Mutations in a minibinder against a Colletotrichum extracellular serine-rich protein

The target is an extracellular serine-rich protein from Colletotrichum.

Target sequence: MKLTAAFASFLATLAAAAPTPQEDDPAVVFGISFTYENGTFTDLFDVPETLSGYPVASNGIVTNVFIYPPGNNPARCAFLEPEPSRQGLGAVSIIHATTIELSPPGEVGFMQCNRT

Starting binder sequence: SLSFAEQAEQARERLQPMFQIVLPRIREDFRRRGSSATEEEFEQEVRNAAEAMAKRFEIIVKALANQ

Computed backbone of the complex, before any changes:
Amino acid sequence: MKLTAAFASFLATLAAAAPTPQEDDPAVVFGISFTYENGTFTDLFDVPETLSGYPVASNGIVTNVFIYPPGNNPARCAFLEPEPSRQGLGAVSIIHATTIELSPPGEVGFMQCNRT
Amino acid sequence: SLSFAEQAEQARERLQPMFQIVLPRIREDFRRRGSSATEEEFEQEVRNAAEAMAKRFEIIVKALANQ
């Protein structure tokens, strides 16, 4: 069905003209938002680039994750349950903003996101 | 209490402000790229983010249908 395409098209119309070029020091973080089983979701929060687990606290069972990678760079993110389990809930390689479904859904205790 | 259709519409309405939080971040990333960025690349990244948000909506609607 095309309901999602219509919604995506509508969202895209909210964008303003491209921003004026400027020089600043970039922040290298991943923008993350968790979606819970009941359909509620977190605000966008930043996760630093790491090659080891970065602790987070999802405060509930996460079904999917929206990821905004820094600067349109190729990246990989993985999601794990908290201690003691640390079981993998999913991983994705991305270049653009992406939503990944966790398999299985679970409480997220650690994330590992890095540019590749 | 809300019907399924009303719950789905509420989910859609809640995702729109989330996307509006993402937009400034896309703009800032392109501002930082300076002269190496094109307007077409910006518009494509906006579409990519919009599609990712639309996928969240689809997942939420499927979850509501299973309640």

All structures and outcomes here are computed predictions, and none has been checked by experiment.

1. Arg31Glu, in the binder's first helix, comes out behind the starting design in the prediction. Arg31 rests against Gln22 in a target loop, whereas glutamate finds no lasting partner. That loop continues with Glu23, Asp24 and Asp25, so a negative charge may be less welcome nearby. The starting design remains the parent.

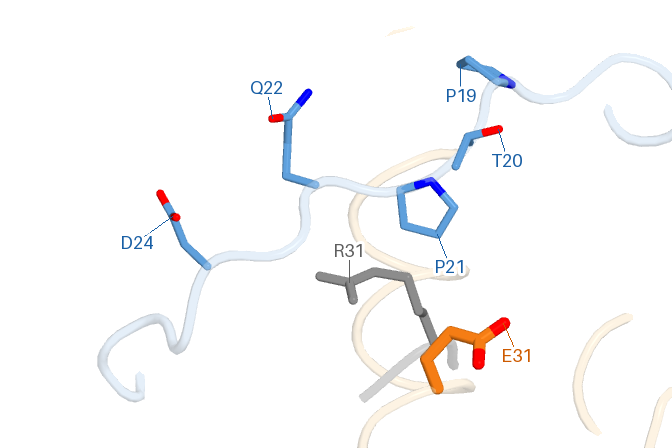
Arg31Glu beside target Pro19 to Gln22 and Asp24, with the old side chain gray, the new one orange and target residues blue. Only one of the repeated predictions is pictured each time, with dashes for its possible hydrogen bonds; the description keeps to bonds found in a majority of the models.

2. Asp29Glu/Phe30Val is computed to be strongly unfavorable. In the parent's first helix, Asp29 hydrogen-bonds to target Tyr68 and lies against target Gly71, while Phe30 has no steady contact. The variant docks differently, with Glu29 against target Leu44 and Val30 against target Tyr68. The longer acid may misplace the hydrogen bond, but either mutation could cause the shift.

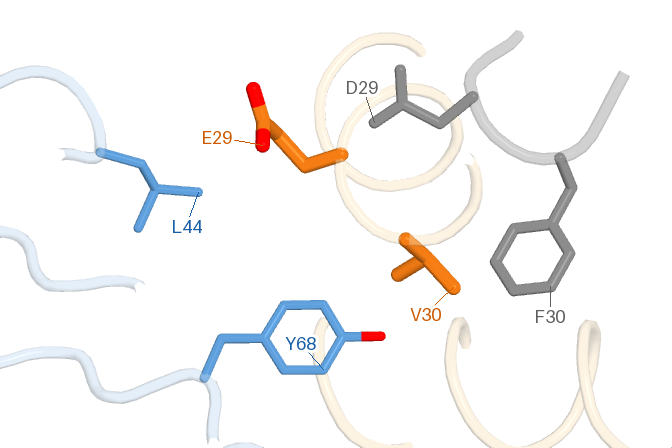
Asp29Glu/Phe30Val with target Leu44 and Tyr68, the parent overlaid on the variant's pose.

3. Ala52Lys, in the second helix, falls far behind in the prediction. Like alanine, lysine touches target Phe66, Ala97 and Thr98 and hydrogen-bonds through its backbone to target Thr99, so these contacts do not explain the result. A long, charged side chain may be hard to accommodate where the helix runs so close to the target's strands.

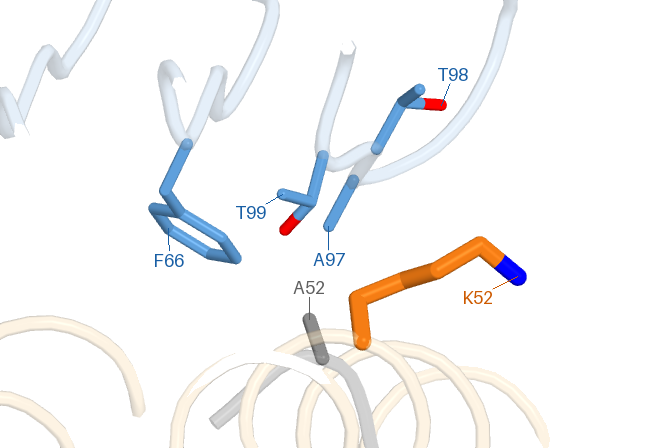
Ala52Lys with target Phe66, Ala97, Thr98 and Thr99.

4. Glu45Asp comes out ahead in the prediction. Shortening this second-helix acid gives up a hydrogen bond to target His96 and leaves only a glancing contact with target Asn72. Elsewhere, binder Arg32 picks up target Asp25. The shorter side chain may fit more easily beside these loops, although the contacts offer no clear reason. This variant becomes the parent.

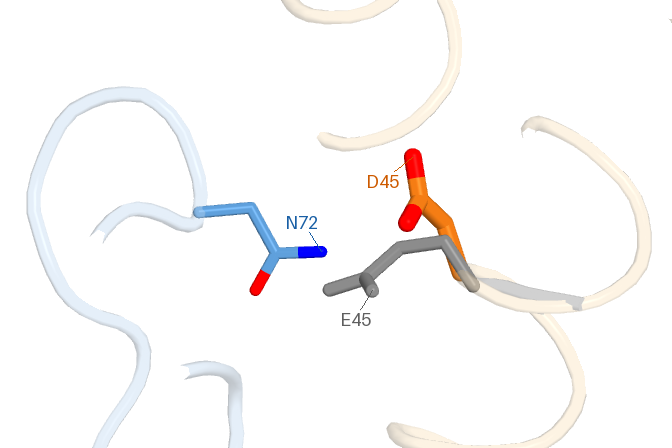
Glu45Asp with target Asn72, the parent overlaid on the variant's pose.

5. For Leu15Tyr, the computed effect is strongly unfavorable. This first-helix leucine sits against target Phe41, whereas tyrosine meets Phe7 on the target's helix. Binder Arg14 also loses its packing with target Phe41, suggesting that the larger, more polar ring unsettles this hydrophobic patch.

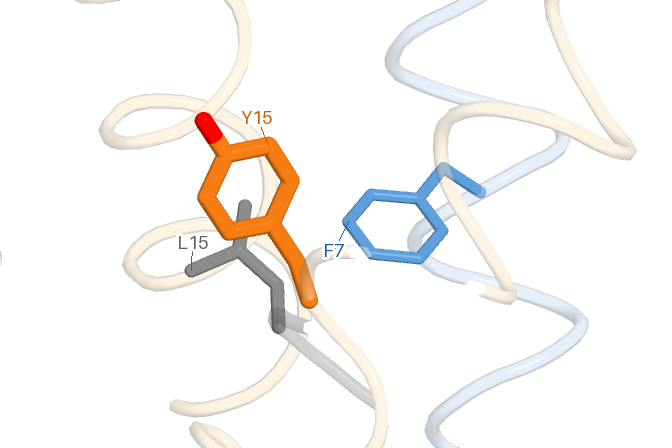
Leu15Tyr with target Phe7, shown in the variant's pose.

6. Arg25Asn comes out far behind the parent in the prediction. From the first helix, Arg25 forms a salt bridge with target Asp46 and leans on target Tyr68. Asparagine stays against that tyrosine and adds a backbone hydrogen bond to it, but is short and uncharged. The missing salt bridge is the likely cost.

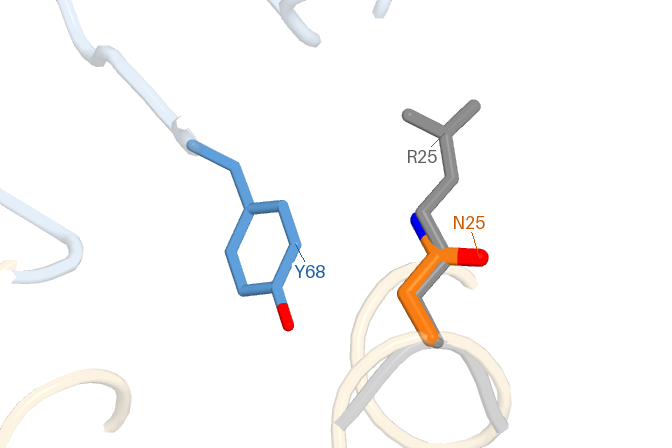
Arg25Asn with target Tyr68, shown in the variant's pose.

7. Asp29Thr/Asn48Tyr is computed to be very unfavorable. In the parent, Asp29 hydrogen-bonds to target Tyr68, and Asn48 on the second helix touches target His96. The variant cannot be placed reliably on the target, so its contacts are unknown, and this result alone cannot separate the two mutations.

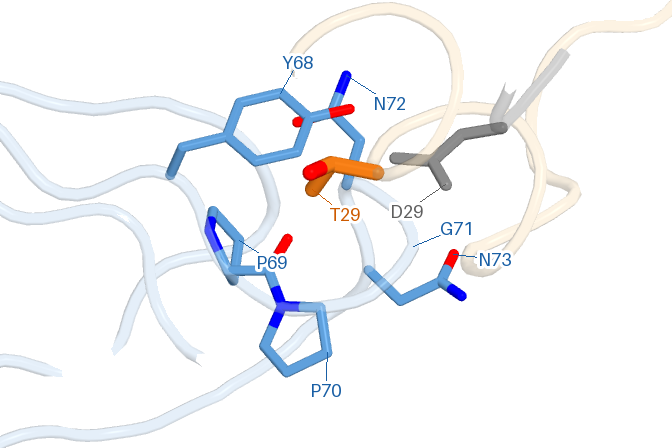
Asp29Thr overlaid on the parent's pose, with target Tyr68 to Asn73.

8. Arg32Ser/Met53Val comes out about level in the prediction. Binder position 32 trades target Asp25 for neighboring Asp24. On the second helix, valine keeps methionine's contact with target Phe66 and also meets target Leu11. Staying hydrophobic at position 53 may suffice, though the two effects could also cancel. Neither mutation is carried forward.

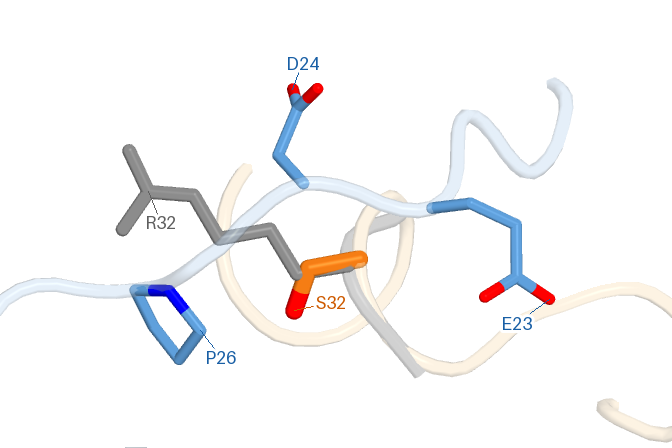
Arg32Ser with target Glu23, Asp24 and Pro26, shown in the variant's pose.

9. On its own, Asn48Tyr is computed to be unfavorable. Tyrosine lies against target His96 as asparagine does, and the scattered changes elsewhere give no clear explanation. The setback is smaller than in variant 7, which suggests that replacing binder Asp29 adds to the damage there.

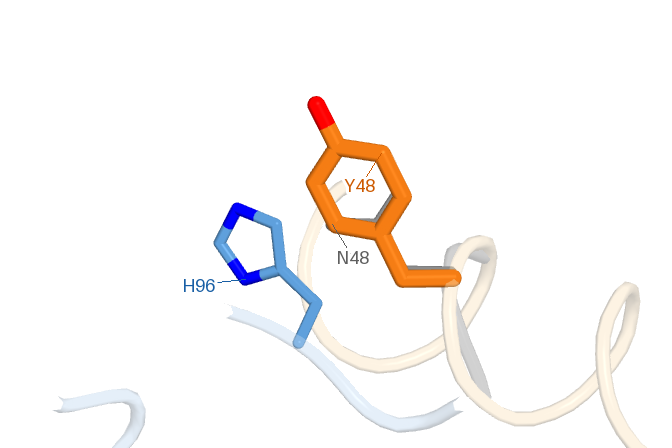
Asn48Tyr with target His96, shown in the variant's pose.

10. Arg56Lys/Gln67Ser is computed to be favorable. On the second helix, lysine keeps arginine's hydrogen bonds to target Ser33 and Thr35 and its packing with target Phe41, but releases target Phe34, Phe66 and Thr99. At the binder's end, serine drops a faint contact with target Asn38. Meanwhile, binder Arg14 gains a salt bridge to target Asp43. The slimmer lysine may let the first helix settle better, but neither mutation is tested alone. Both pass into the new parent.

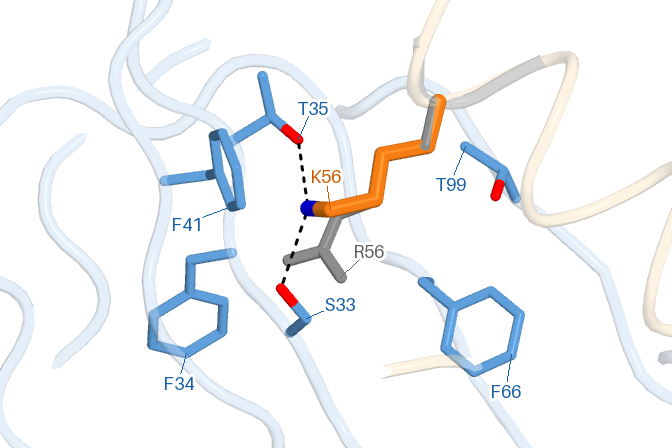
Arg56Lys with target Ser33, Phe34, Thr35, Phe41, Phe66 and Thr99, shown in the variant's pose.

11. Ile26Leu/Asp45Leu lands far behind in the prediction. In this parent, Ile26 on the first helix rests on target Tyr68, and Asp45 hydrogen-bonds to target Asn72. The variant has no dependable docking position. A leucine side chain cannot make that hydrogen bond, and different branching at position 26 could also matter.

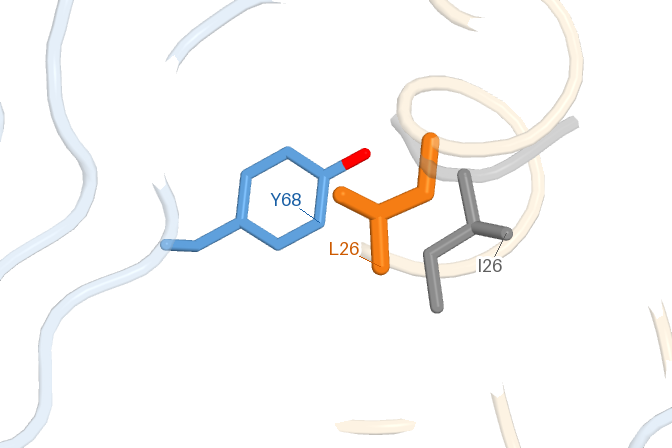
Ile26Leu overlaid on the parent's pose, with target Tyr68.

12. The computed effect of Arg14Phe/Ile60Leu is strongly unfavorable. Binder Arg14 lies along target Phe41, hydrogen-bonds to its backbone and pairs with target Asp43, while phenylalanine meets only target Gly39. On the other helix, Ile60 touches target Gly39 and Phe41, but leucine merely grazes the glycine. Both positions lose the same ring, so either could contribute.

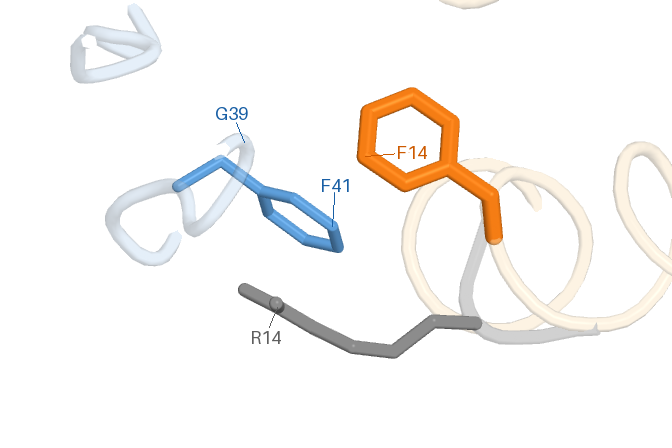
Arg14Phe with target Gly39 and Phe41, shown in the variant's pose.

13. With Phe57Arg, the binder comes out far behind in the prediction. This second-helix phenylalanine nestles against Leu3 and Phe7 of the target's helix, where arginine makes no lasting contact. Binder Arg12, Leu15 and Phe19 also lose contacts with that helix. A charge probably suits this nonpolar face poorly, loosening the packing around it.

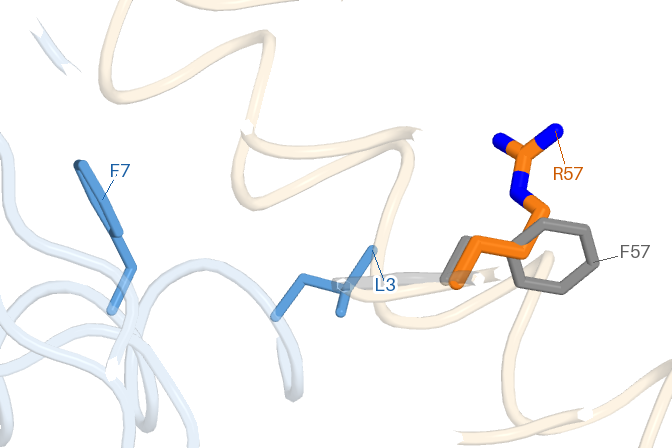
Phe57Arg with target Leu3 and Phe7.

14. Phe42Arg is computed to be highly unfavorable. Early in the second helix, Phe42 covers target Ala15, Ala18 and Pro19, and arginine holds none of them. Binder Arg14 also loses its salt bridge and hydrogen bond. The ring may help position the binder by covering this small-residue, nonpolar stretch of loop.

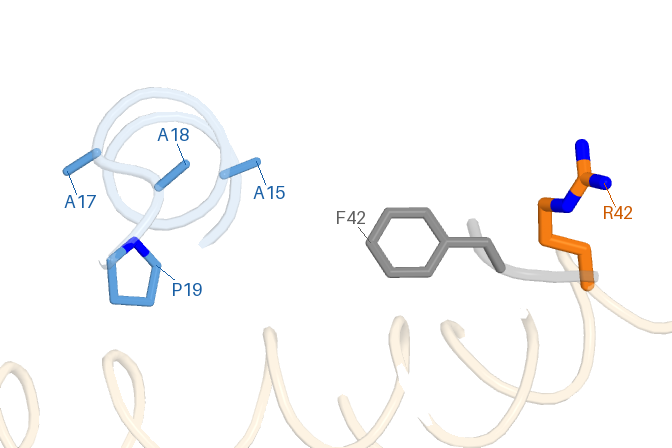
Phe42Arg with target Ala15, Ala17, Ala18 and Pro19.

15. Arg33Glu/Ala52Gln trails far behind in the prediction. The parent's Arg33, on the first helix, hydrogen-bonds to the backbone of target Gly71, and Ala52 fits against target Phe66, Thr98 and Thr99. No reliable complex emerges for the variant. Crowding at position 52 would agree with variant 3, but the charge reversal may contribute too.

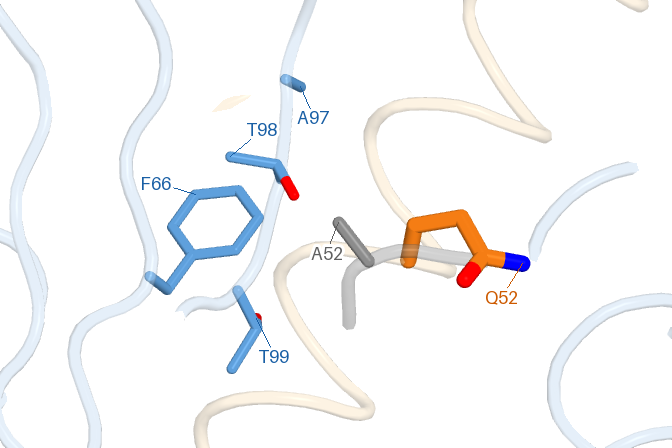
Ala52Gln overlaid on the parent's pose, with target Phe66, Ala97, Thr98 and Thr99.

16. Pro24Arg comes out ahead in the prediction. Neither residue has a steady contact with the target, so the benefit is presumably indirect. Proline lacks the amide hydrogen needed for helical hydrogen bonding, and replacing it may regularize the first helix. Elsewhere, binder Ala54 and Val61 gain contacts with target Phe7 and Leu3, respectively, while some other contacts lapse. This variant becomes the parent.

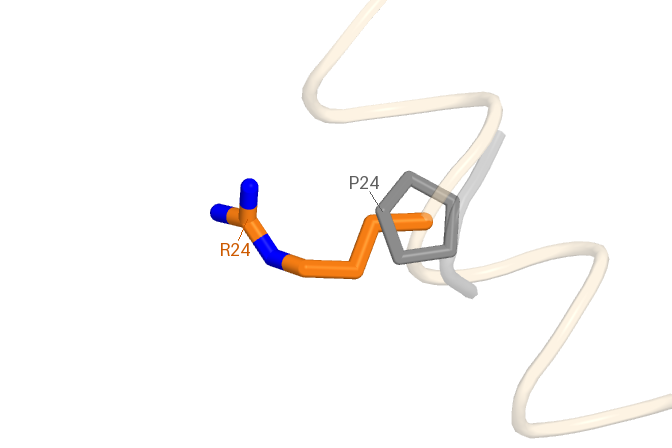
Pro24Arg, with no target residue near enough to draw.

17. Arg33Thr/Ala49Trp is computed to be strongly unfavorable. Threonine loses arginine's light contacts with target Gln22, Gly71 and Asn72. On the second helix, tryptophan only brushes target Phe66 and Ala97, just as alanine does. Its bulk may displace neighboring packing without adding a useful contact, though the two mutations are not separated.

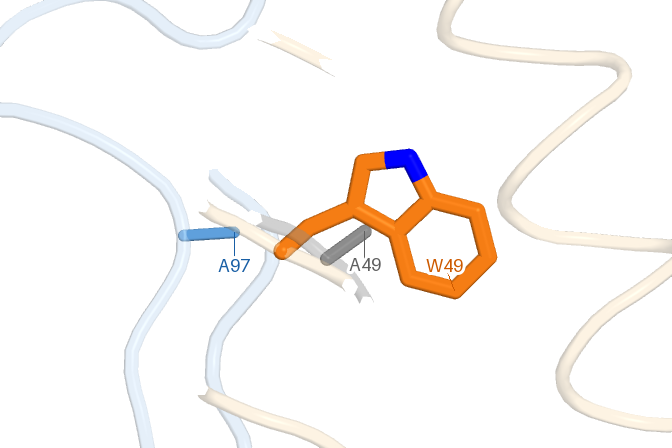
Ala49Trp with target Ala97.

18. Gln16Asn is computed to be roughly neutral. This first-helix glutamine rests on target Phe10, while the shorter asparagine skims target Phe7, Phe10 and Leu11. Glutamine's extra reach appears to matter little, and the parent is kept.

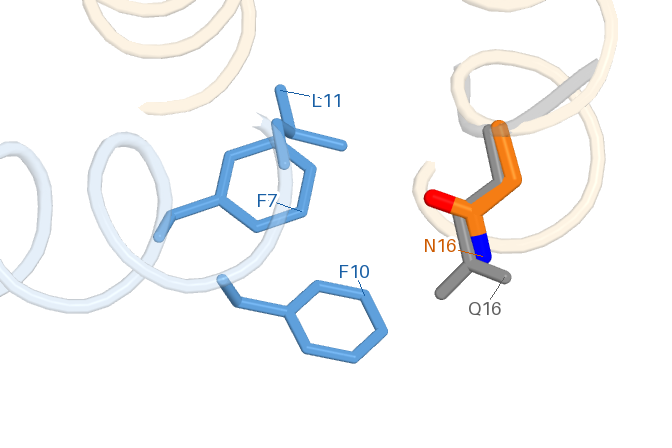
Gln16Asn with target Phe7, Phe10 and Leu11.

19. Arg31Glu/Phe42Tyr comes out about even with the parent in the prediction. Binder Arg31 packs against target Gln22 and shares a backbone hydrogen bond with it, and binder Phe42 touches target Ala18 and Pro19. Neither replacement keeps a steady contact, so the contacts do not explain the tie. The cost of Arg31Glu in variant 1 seems to depend on context, and tyrosine may preserve an aromatic role at position 42 that arginine cannot. The parent stays.

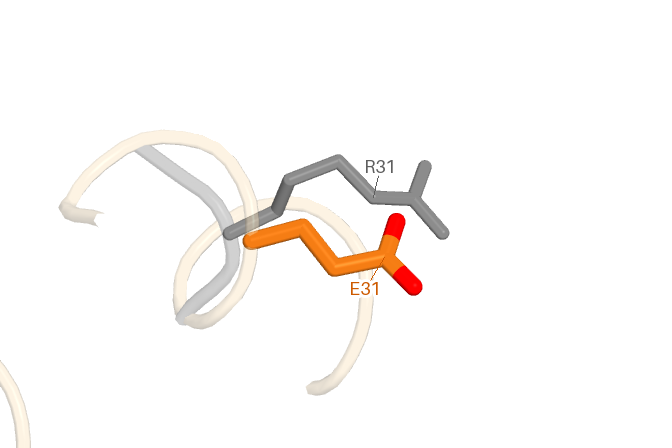
Arg31Glu in the variant's pose, with no target residue near enough to draw.

The best design overall is variant 16, which carries Pro24Arg/Glu45Asp/Arg56Lys/Gln67Ser. It comes out far ahead of the start in the prediction, and its interface is modelled with confidence.

Final binder sequence: SLSFAEQAEQARERLQPMFQIVLRRIREDFRRRGSSATEEEFEQDVRNAAEAMAKKFEIIVKALANS

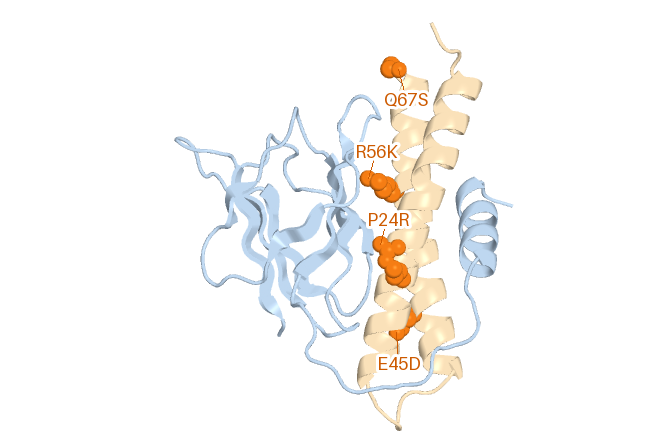
The whole final complex, with the target pale blue, the binder pale orange and side chains that differ from the start as orange spheres.

Against this target, the predictions favor two helices presenting a closely fitted hydrophobic face. Binder Phe57 covers target Leu3 and Phe7, and binder Leu15 spans target Phe7 and Phe41; arginine at 57 and tyrosine at 15 are both costly. Position 42 appears to prefer an aromatic ring to a charge. Near target Phe66, alanine is favored at binder position 52 and, less certainly, at 49.

Among polar contacts, the clearest preference is for binder Arg25 opposite target Asp46. Paired mutations also point to binder Arg14 for target Asp43, binder Asp29 for target Tyr68, and a hydrogen-bond donor such as binder Lys56 for target Ser33 and Thr35. The predictions prefer aspartate to glutamate at binder position 45, asparagine to tyrosine at 48, and arginine to proline within the helix at 24. They argue against adding charge to the hydrophobic face, adding bulk where the chains approach closely, and removing the arginines that form salt bridges with the target.